Mutating a nanobody against a Devosia response regulatory protein

The target is a response regulatory domain-containing protein from an unclassified Devosia, and the sequence here may be just one domain of it.

Target sequence: MTTLAGKHILVLEDEYLLAMEVVDALEELGAVVVGPAHRIDVALGLLDGSRMDAALLDVNIGGLPSTPVAKRLQDLGIPIVYATGYGVQADVAPGSAIIDKPYTLEQMSAALFTAINGR

Starting binder, a 125-residue nanobody: QVQLVESGGGVVQTGDSLMLSCTVSGHISSISIVGWFRQTPRKQREFVAAITTRRGTTIYGNSVKGRFTVSRDNAKNMVYLRMNSLKPEDTAVYFCAVISRGFFGPPKEENFAYWGQGTQVTVSS

Here is the predicted structure of the unmutated complex.
Amino acid sequence: MTTLAGKHILVLEDEYLLAMEVVDALEELGAVVVGPAHRIDVALGLLDGSRMDAALLDVNIGGLPSTPVAKRLQDLGIPIVYATGYGVQADVAPGSAIIDKPYTLEQMSAALFTAINGR
Amino acid sequence: QVQLVESGGGVVQTGDSLMLSCTVSGHISSISIVGWFRQTPRKQREFVAAITTRRGTTIYGNSVKGRFTVSRDNAKNMVYLRMNSLKPEDTAVYFCAVISRGFFGPPKEENFAYWGQGTQVTVSS
Repeated sequence: MTTLAGKHILVLEDEYLLAMEVVDALEELGAVVVGPAHRIDVALGLLDGSRMDAALLDVNIGGLPSTPVAKRLQDLGIPIVYATGYGVQADVAPGSAIIDKPYTLEQMSAALFTAINGR
Repeated sequence: QVQLVESGGGVVQTGDSLMLSCTVSGHISSISIVGWFRQTPRKQREFVAAITTRRGTTIYGNSVKGRFTVSRDNAKNMVYLRMNSLKPEDTAVYFCAVISRGFFGPPKEENFAYWGQGTQVTVSS
């Protein structure tokens, strides 16, 4: 039984190959992926036109913090799961889940499920 | 368990093309990403290219973009690196390596679980 069936998940990830693997995994769990977005401005544009249940955000996108996207998501009441790179200090929205790269399917799906359903 | 064997290396001249093959033993469905790296003396391994097994999505290192092409044939459990317009700077031992399915990390050296033994490519002036 998939725990993300029908859930709309924003993915913000600048590493293209990783982003596509994440999309495939989320779709196998029944999710609808918003994006993936590889830049902050693209992600912000998607938030203007889409409703979504959660977001999976890389902490940094091309060396820039994903904070502007996180602030918009908080304003919209959308829960955030952060993915943080090896050795990168994270400045994350309060109450958000954090998973470390590299992460497993179970870590990703559980974090998203909890974020969506723990509110 | 996955085993990788590279082949197709050799000595060629500047401007030549060469195709490397990576034979993946075991069940390719357990693999999400196959990557190519290269190693010269006194340098860290350099990322060359990678391909996802499911979608065929590719990325390239800046030094090879436009000259090298990575491809796969899942039915044959093969991944290929076609190297065009070879330069002496491309001289290296080339390795294929894999990231397992269900493991989500960028195609950096430390995230590849299984590695081949390498094949030498030498480009003469």

Numbering runs sequentially along each chain, not by an antibody scheme. The target site pairs a helix, bearing hydrophobic L17, L18 and M20 and acidic E21, D24 and E28, with a loop spanning K101 to T104. All structures and binding outcomes here are computer predictions, not measurements. Residues belong to the binder unless labelled as the target's.

Q: What does F103→Y do to affinity for the target?

A: It leaves predicted affinity about the same, so the starting design stays. This CDR3 ring trades contact with target P102 for target T104, apparently an even exchange.

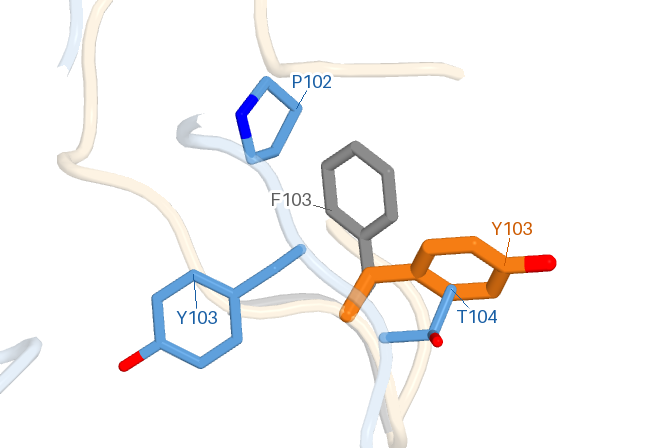
F103→Y beside target P102, Y103 and T104, with the old side chain gray, the new one orange and target residues blue. Only one of the repeated predictions is pictured each time, with dashes for its possible hydrogen bonds; the description keeps to bonds found in a majority of the models.

Q: What would you expect from I33→E + F103→K?

A: Expect much weaker binding, and both are dropped. No reliable pose emerges, so any explanation is tentative. I33 in CDR1 normally rests against target L17 and E21, where a glutamate could be repelled, but losing the F103 ring may also matter.

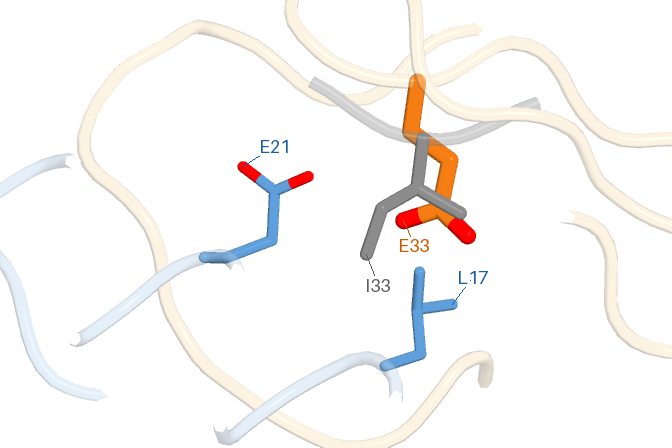
I33→E with target L17 and E21.

Q: Does S32→D + P106→S help or hurt?

A: It hurts predicted binding badly, and neither is kept. Originally S32 in CDR1 grazes target E21, and P106 in CDR3 grazes target E15, L18 and K101. The variant cannot be placed with confidence, so charge repulsion and a loosened loop are only guesses.

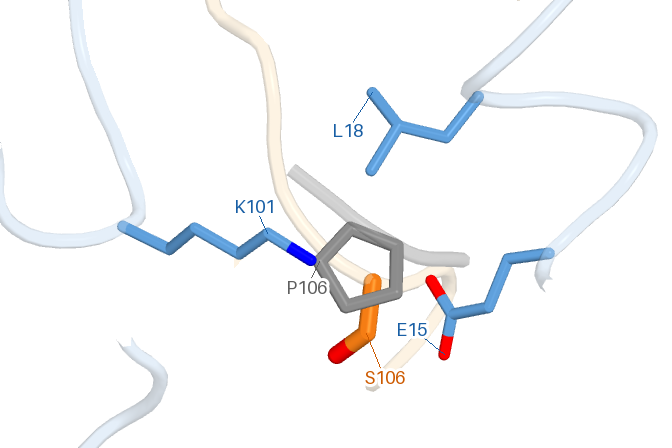
P106→S with target E15, L18 and K101.

Q: Is I33→L + I59→V likely to make the binder stickier?

A: No, it is predicted to be less sticky, and the starting design stands. L33 keeps target L17 but loses target E21, while the smaller V59 in CDR2 still meets target L17. Either mutation could loosen the fit against the helix.

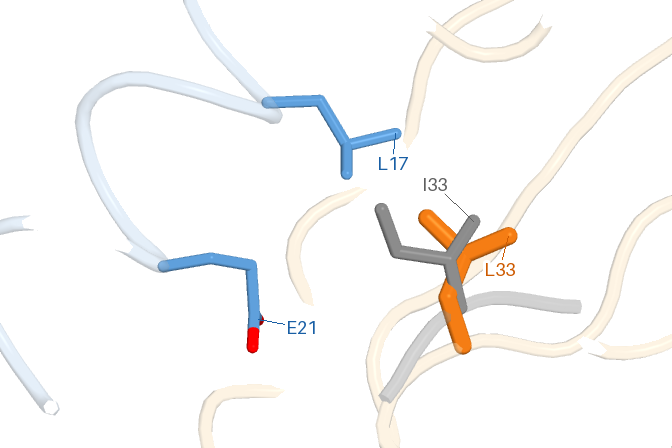
I33→L with target L17 and E21.

Q: Is I59→L + N111→L expected to enhance or reduce affinity?

A: It is expected to enhance it, and this becomes the best design so far. Position 59 moves from target L17 to target E15. In CDR3, L111 keeps the contact with target P102, whose nonpolar ring plausibly suits leucine better than asparagine. Elsewhere T57 gains target L17 and P106 settles against target K101, though R55 loses its salt bridge to target E27. Neither mutation can be credited alone.

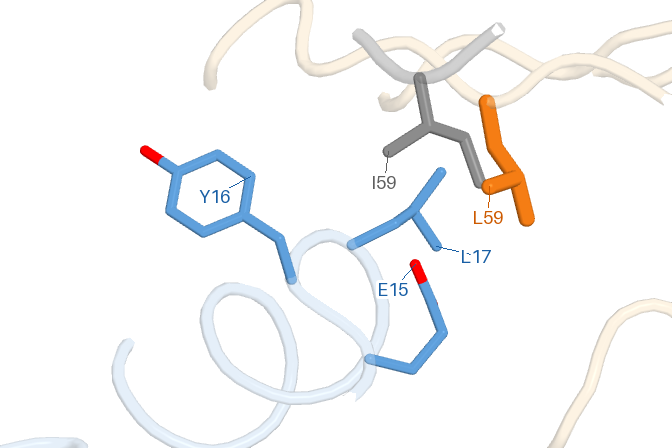
I59→L with target E15, Y16 and L17.

Q: What does F104→M do to affinity?

A: It sharply reduces predicted affinity, so F104 stays. This CDR3 residue lies between target L18, E21, V22 and A25 on one side and target Y103, T104 and L105 on the other, with a backbone hydrogen bond to target Y103. Methionine keeps all these contacts, but the binder shifts. A flexible chain probably fills the pocket less well than a flat ring.

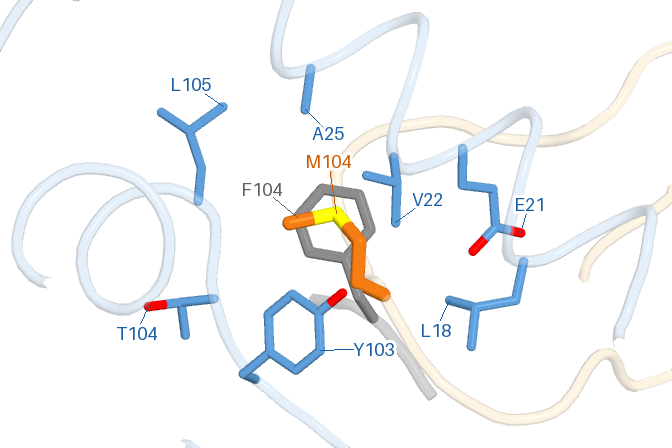
F104→M among target L18, E21, V22, A25 and Y103 to L105.

Q: What would you expect if T57→F + P106→I were applied?

A: Expect far weaker binding, and the pair is discarded. T57 in CDR2 lies against target Y16 and L17, whereas F57 meets target M20, V23 and P36 in an altered pose. I106 gives up target K101 and only brushes target P102. Added bulk at 57 or lost rigidity at 106 could be responsible.

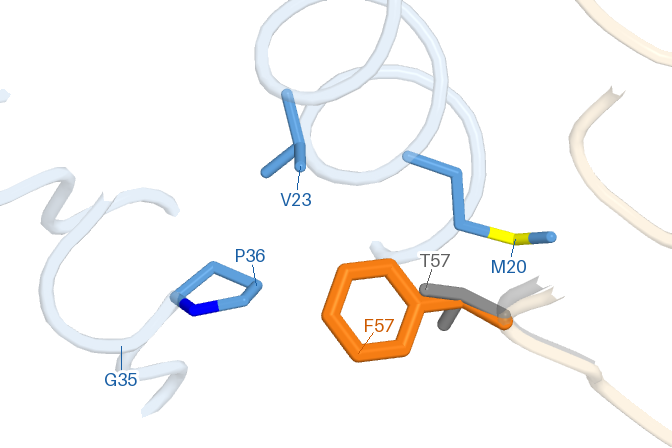
T57→F near target M20, V23 and P36, with the old binder laid onto the new pose.

Q: Does S100→L + K108→I help or hurt?

A: It helps predicted binding, and both CDR3 mutations join the best design so far. Position 100 has no lasting target contact before or after. Position 108 leaves target Y86 for target P102, which L111 also touches. A small hydrophobic cluster may explain the gain, though L100 could contribute indirectly.

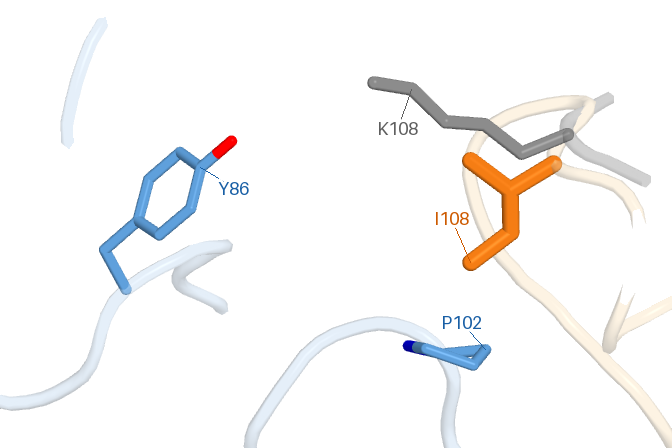
K108→I with target Y86 and P102.

Q: Is F104→H likely to make the binder stickier?

A: No, it is modelled as far less sticky and is rejected. Histidine keeps the backbone bond and adds a hydrogen bond to target E21, but loses target L18, V22, A25 and L105 as the binder moves. Together with the methionine result, this suggests the pocket wants a side chain both aromatic and nonpolar.

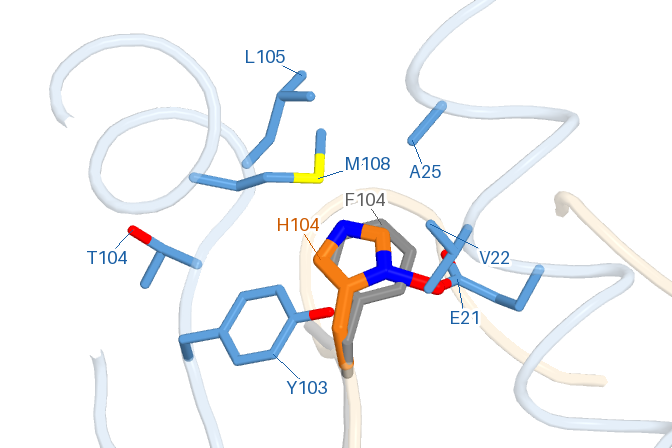
F104→H among target E21, V22, A25 and Y103 to L105.

Q: Is R55→G + L111→Y expected to enhance or reduce affinity?

A: It is expected to reduce it greatly, so neither carries forward. Glycine removes this CDR2 position's contact with target M20 and its salt bridge to target D24. Y111 still touches target P102, but P106 loses target K101. A floppier CDR2 or crowding by tyrosine could each contribute.

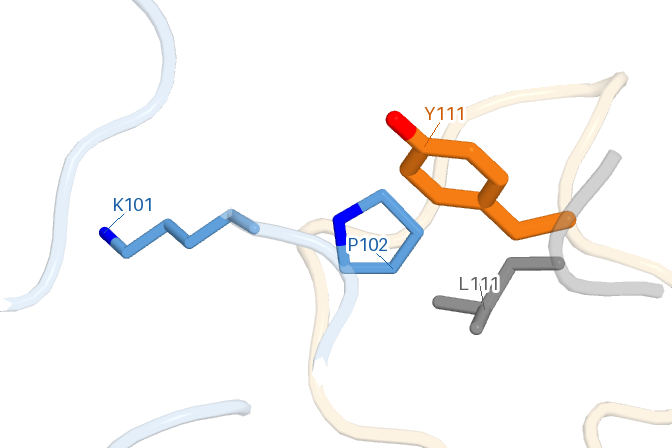
L111→Y with target K101 and P102.

Q: What does G102→D + I108→P do to affinity?

A: It lowers computed affinity steeply, and both are dropped. The backbone hydrogen bond from G102 in CDR3 to target L105 disappears, position 108 lets go of target P102, and the pose changes. Glycine may allow a backbone shape that aspartate resists, and proline may also distort the loop.

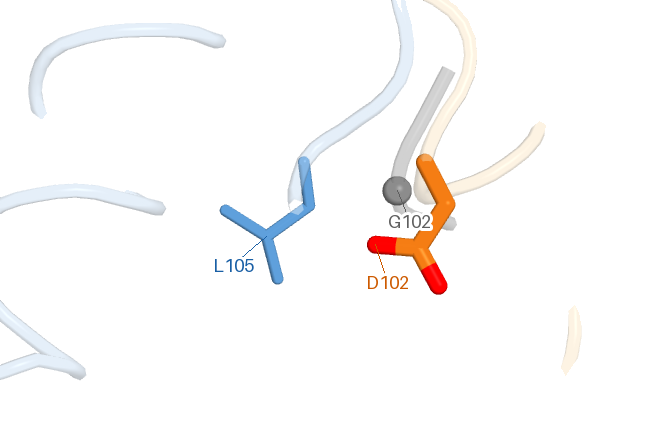
G102→D with target L105.

Q: What would you expect from R55→N?

A: Expect roughly unchanged binding, so R55 remains. Asparagine gives up target M20 and the salt bridge, only skimming target D24 and E27. The binder shifts, taking I33 and T52 off target L17, while F47 reaches that residue and I33 and A50 reach target M20. These new contacts may compensate, and the salt bridge appears dispensable.

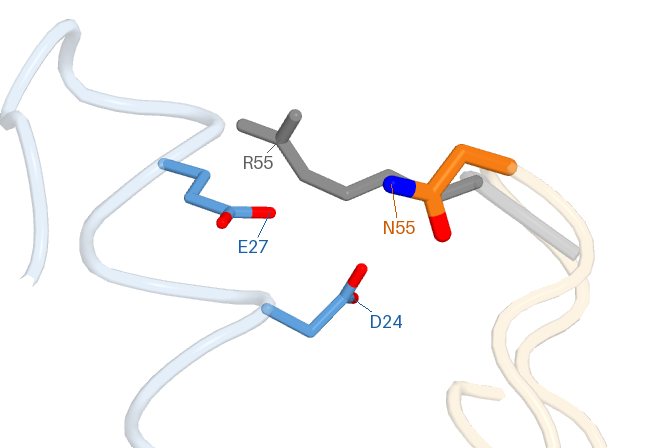
R55→N near target D24 and E27, with the old binder laid onto the new pose.

Q: Does T57→F + L59→W help or hurt?

A: It hurts predicted binding severely and is set aside. F57 keeps target Y16 and swaps target L17 for M20, while W59 holds target L17 but loses E15. P106 and I108 also come away from the target loop. Large rings may fit poorly here, although F57 is never tried alone.

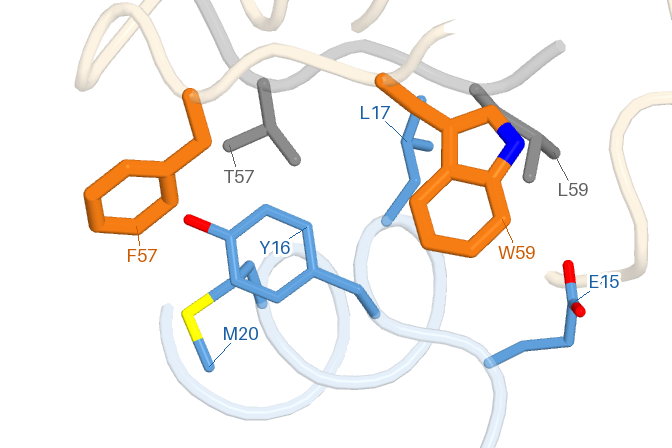
T57→F + L59→W with target E15, Y16, L17 and M20.

Q: Is R54→N + R55→N likely to make the binder stickier?

A: No, it is predicted to be less sticky, and both arginines stay. Their salt bridges to target D24 and E28 give way to hydrogen bonds with target D24 and E27 in a shifted pose. Since R55→N alone is about neutral, R54 seems to matter, at least as the pair's remaining positive charge facing this acidic patch.

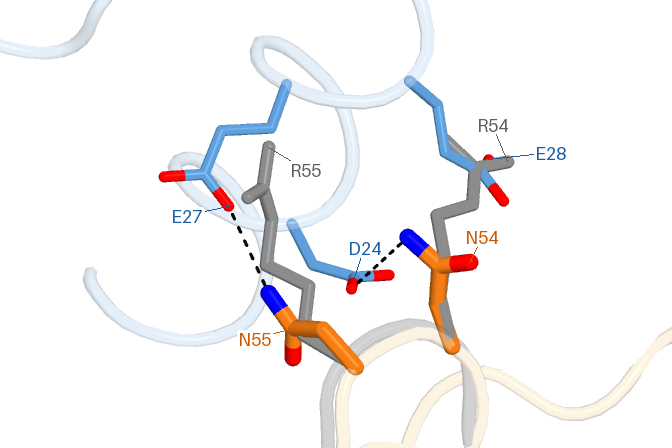
R54→N + R55→N near target D24, E27 and E28, with the old binder laid onto the new pose.

Q: Is P106→E expected to enhance or reduce affinity?

A: It is expected to reduce it strongly, so proline is retained. Glutamate meets target P102 instead of K101, while I108 loses target P102 and L59 loses target E15. Proline probably holds CDR3 in shape, which also fits the poor variants containing serine or isoleucine here.

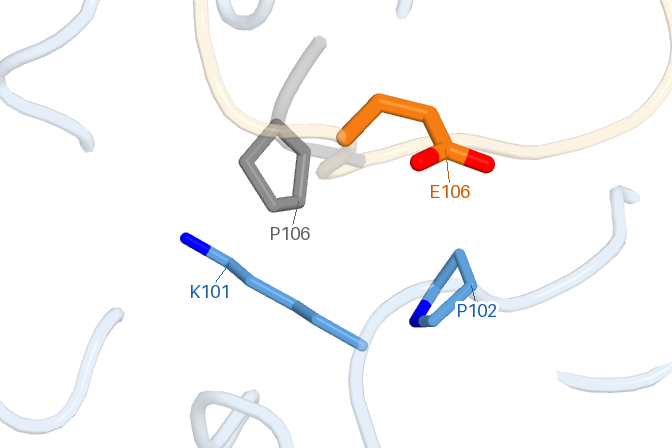
P106→E with target K101 and P102.

Q: What does T57→I do to affinity?

A: It raises predicted affinity and is kept. Isoleucine retains target Y16 and L17 and adds target M20. Branched like threonine but wholly nonpolar, it likely covers this hydrophobic patch better without the bulk of phenylalanine.

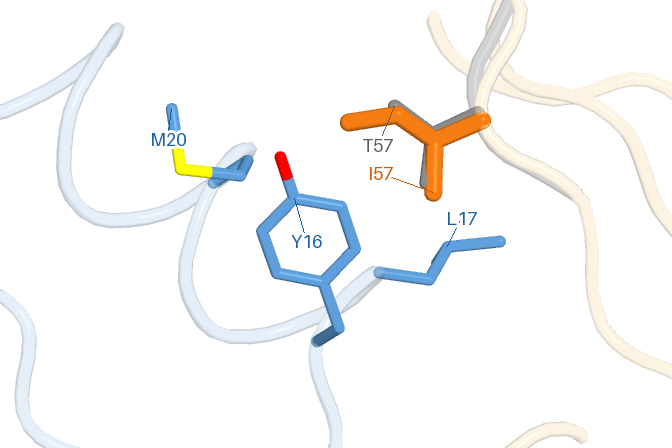
T57→I with target Y16, L17 and M20.

The best design overall carries T57→I + I59→L + S100→L + K108→I + N111→L. It is predicted to bind far better than the start, with a confidently modelled interface.

Final sequence: QVQLVESGGGVVQTGDSLMLSCTVSGHISSISIVGWFRQTPRKQREFVAAITTRRGITLYGNSVKGRFTVSRDNAKNMVYLRMNSLKPEDTAVYFCAVILRGFFGPPIEELFAYWGQGTQVTVSS

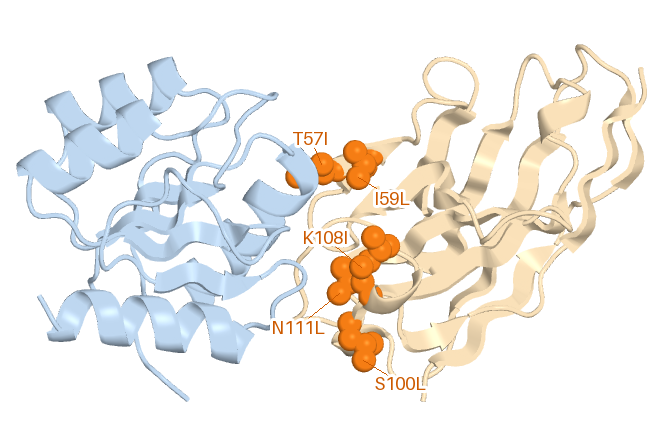
The final complex, with the target pale blue, the binder pale orange and side chains that differ from the start as orange spheres.

Against this target, the predictions favor a CDR3 with phenylalanine at 104 in the pocket between helix and loop, proline at 106, and backbone hydrogen bonds from G102 and F104. They favor medium-sized aliphatic side chains at 33, 57 and 59 around target L17, and at 108 and 111 against target P102, though only I57 among these is tested alone. They also favor a positive charge facing target D24 and E28, for which R54 appears sufficient. They disfavor methionine or histidine at 104, replacing P106, and removing both CDR2 arginines. On the weaker evidence of paired mutations, they also argue against large rings at 57 and 59 and acidic residues at 32, 33 and 102.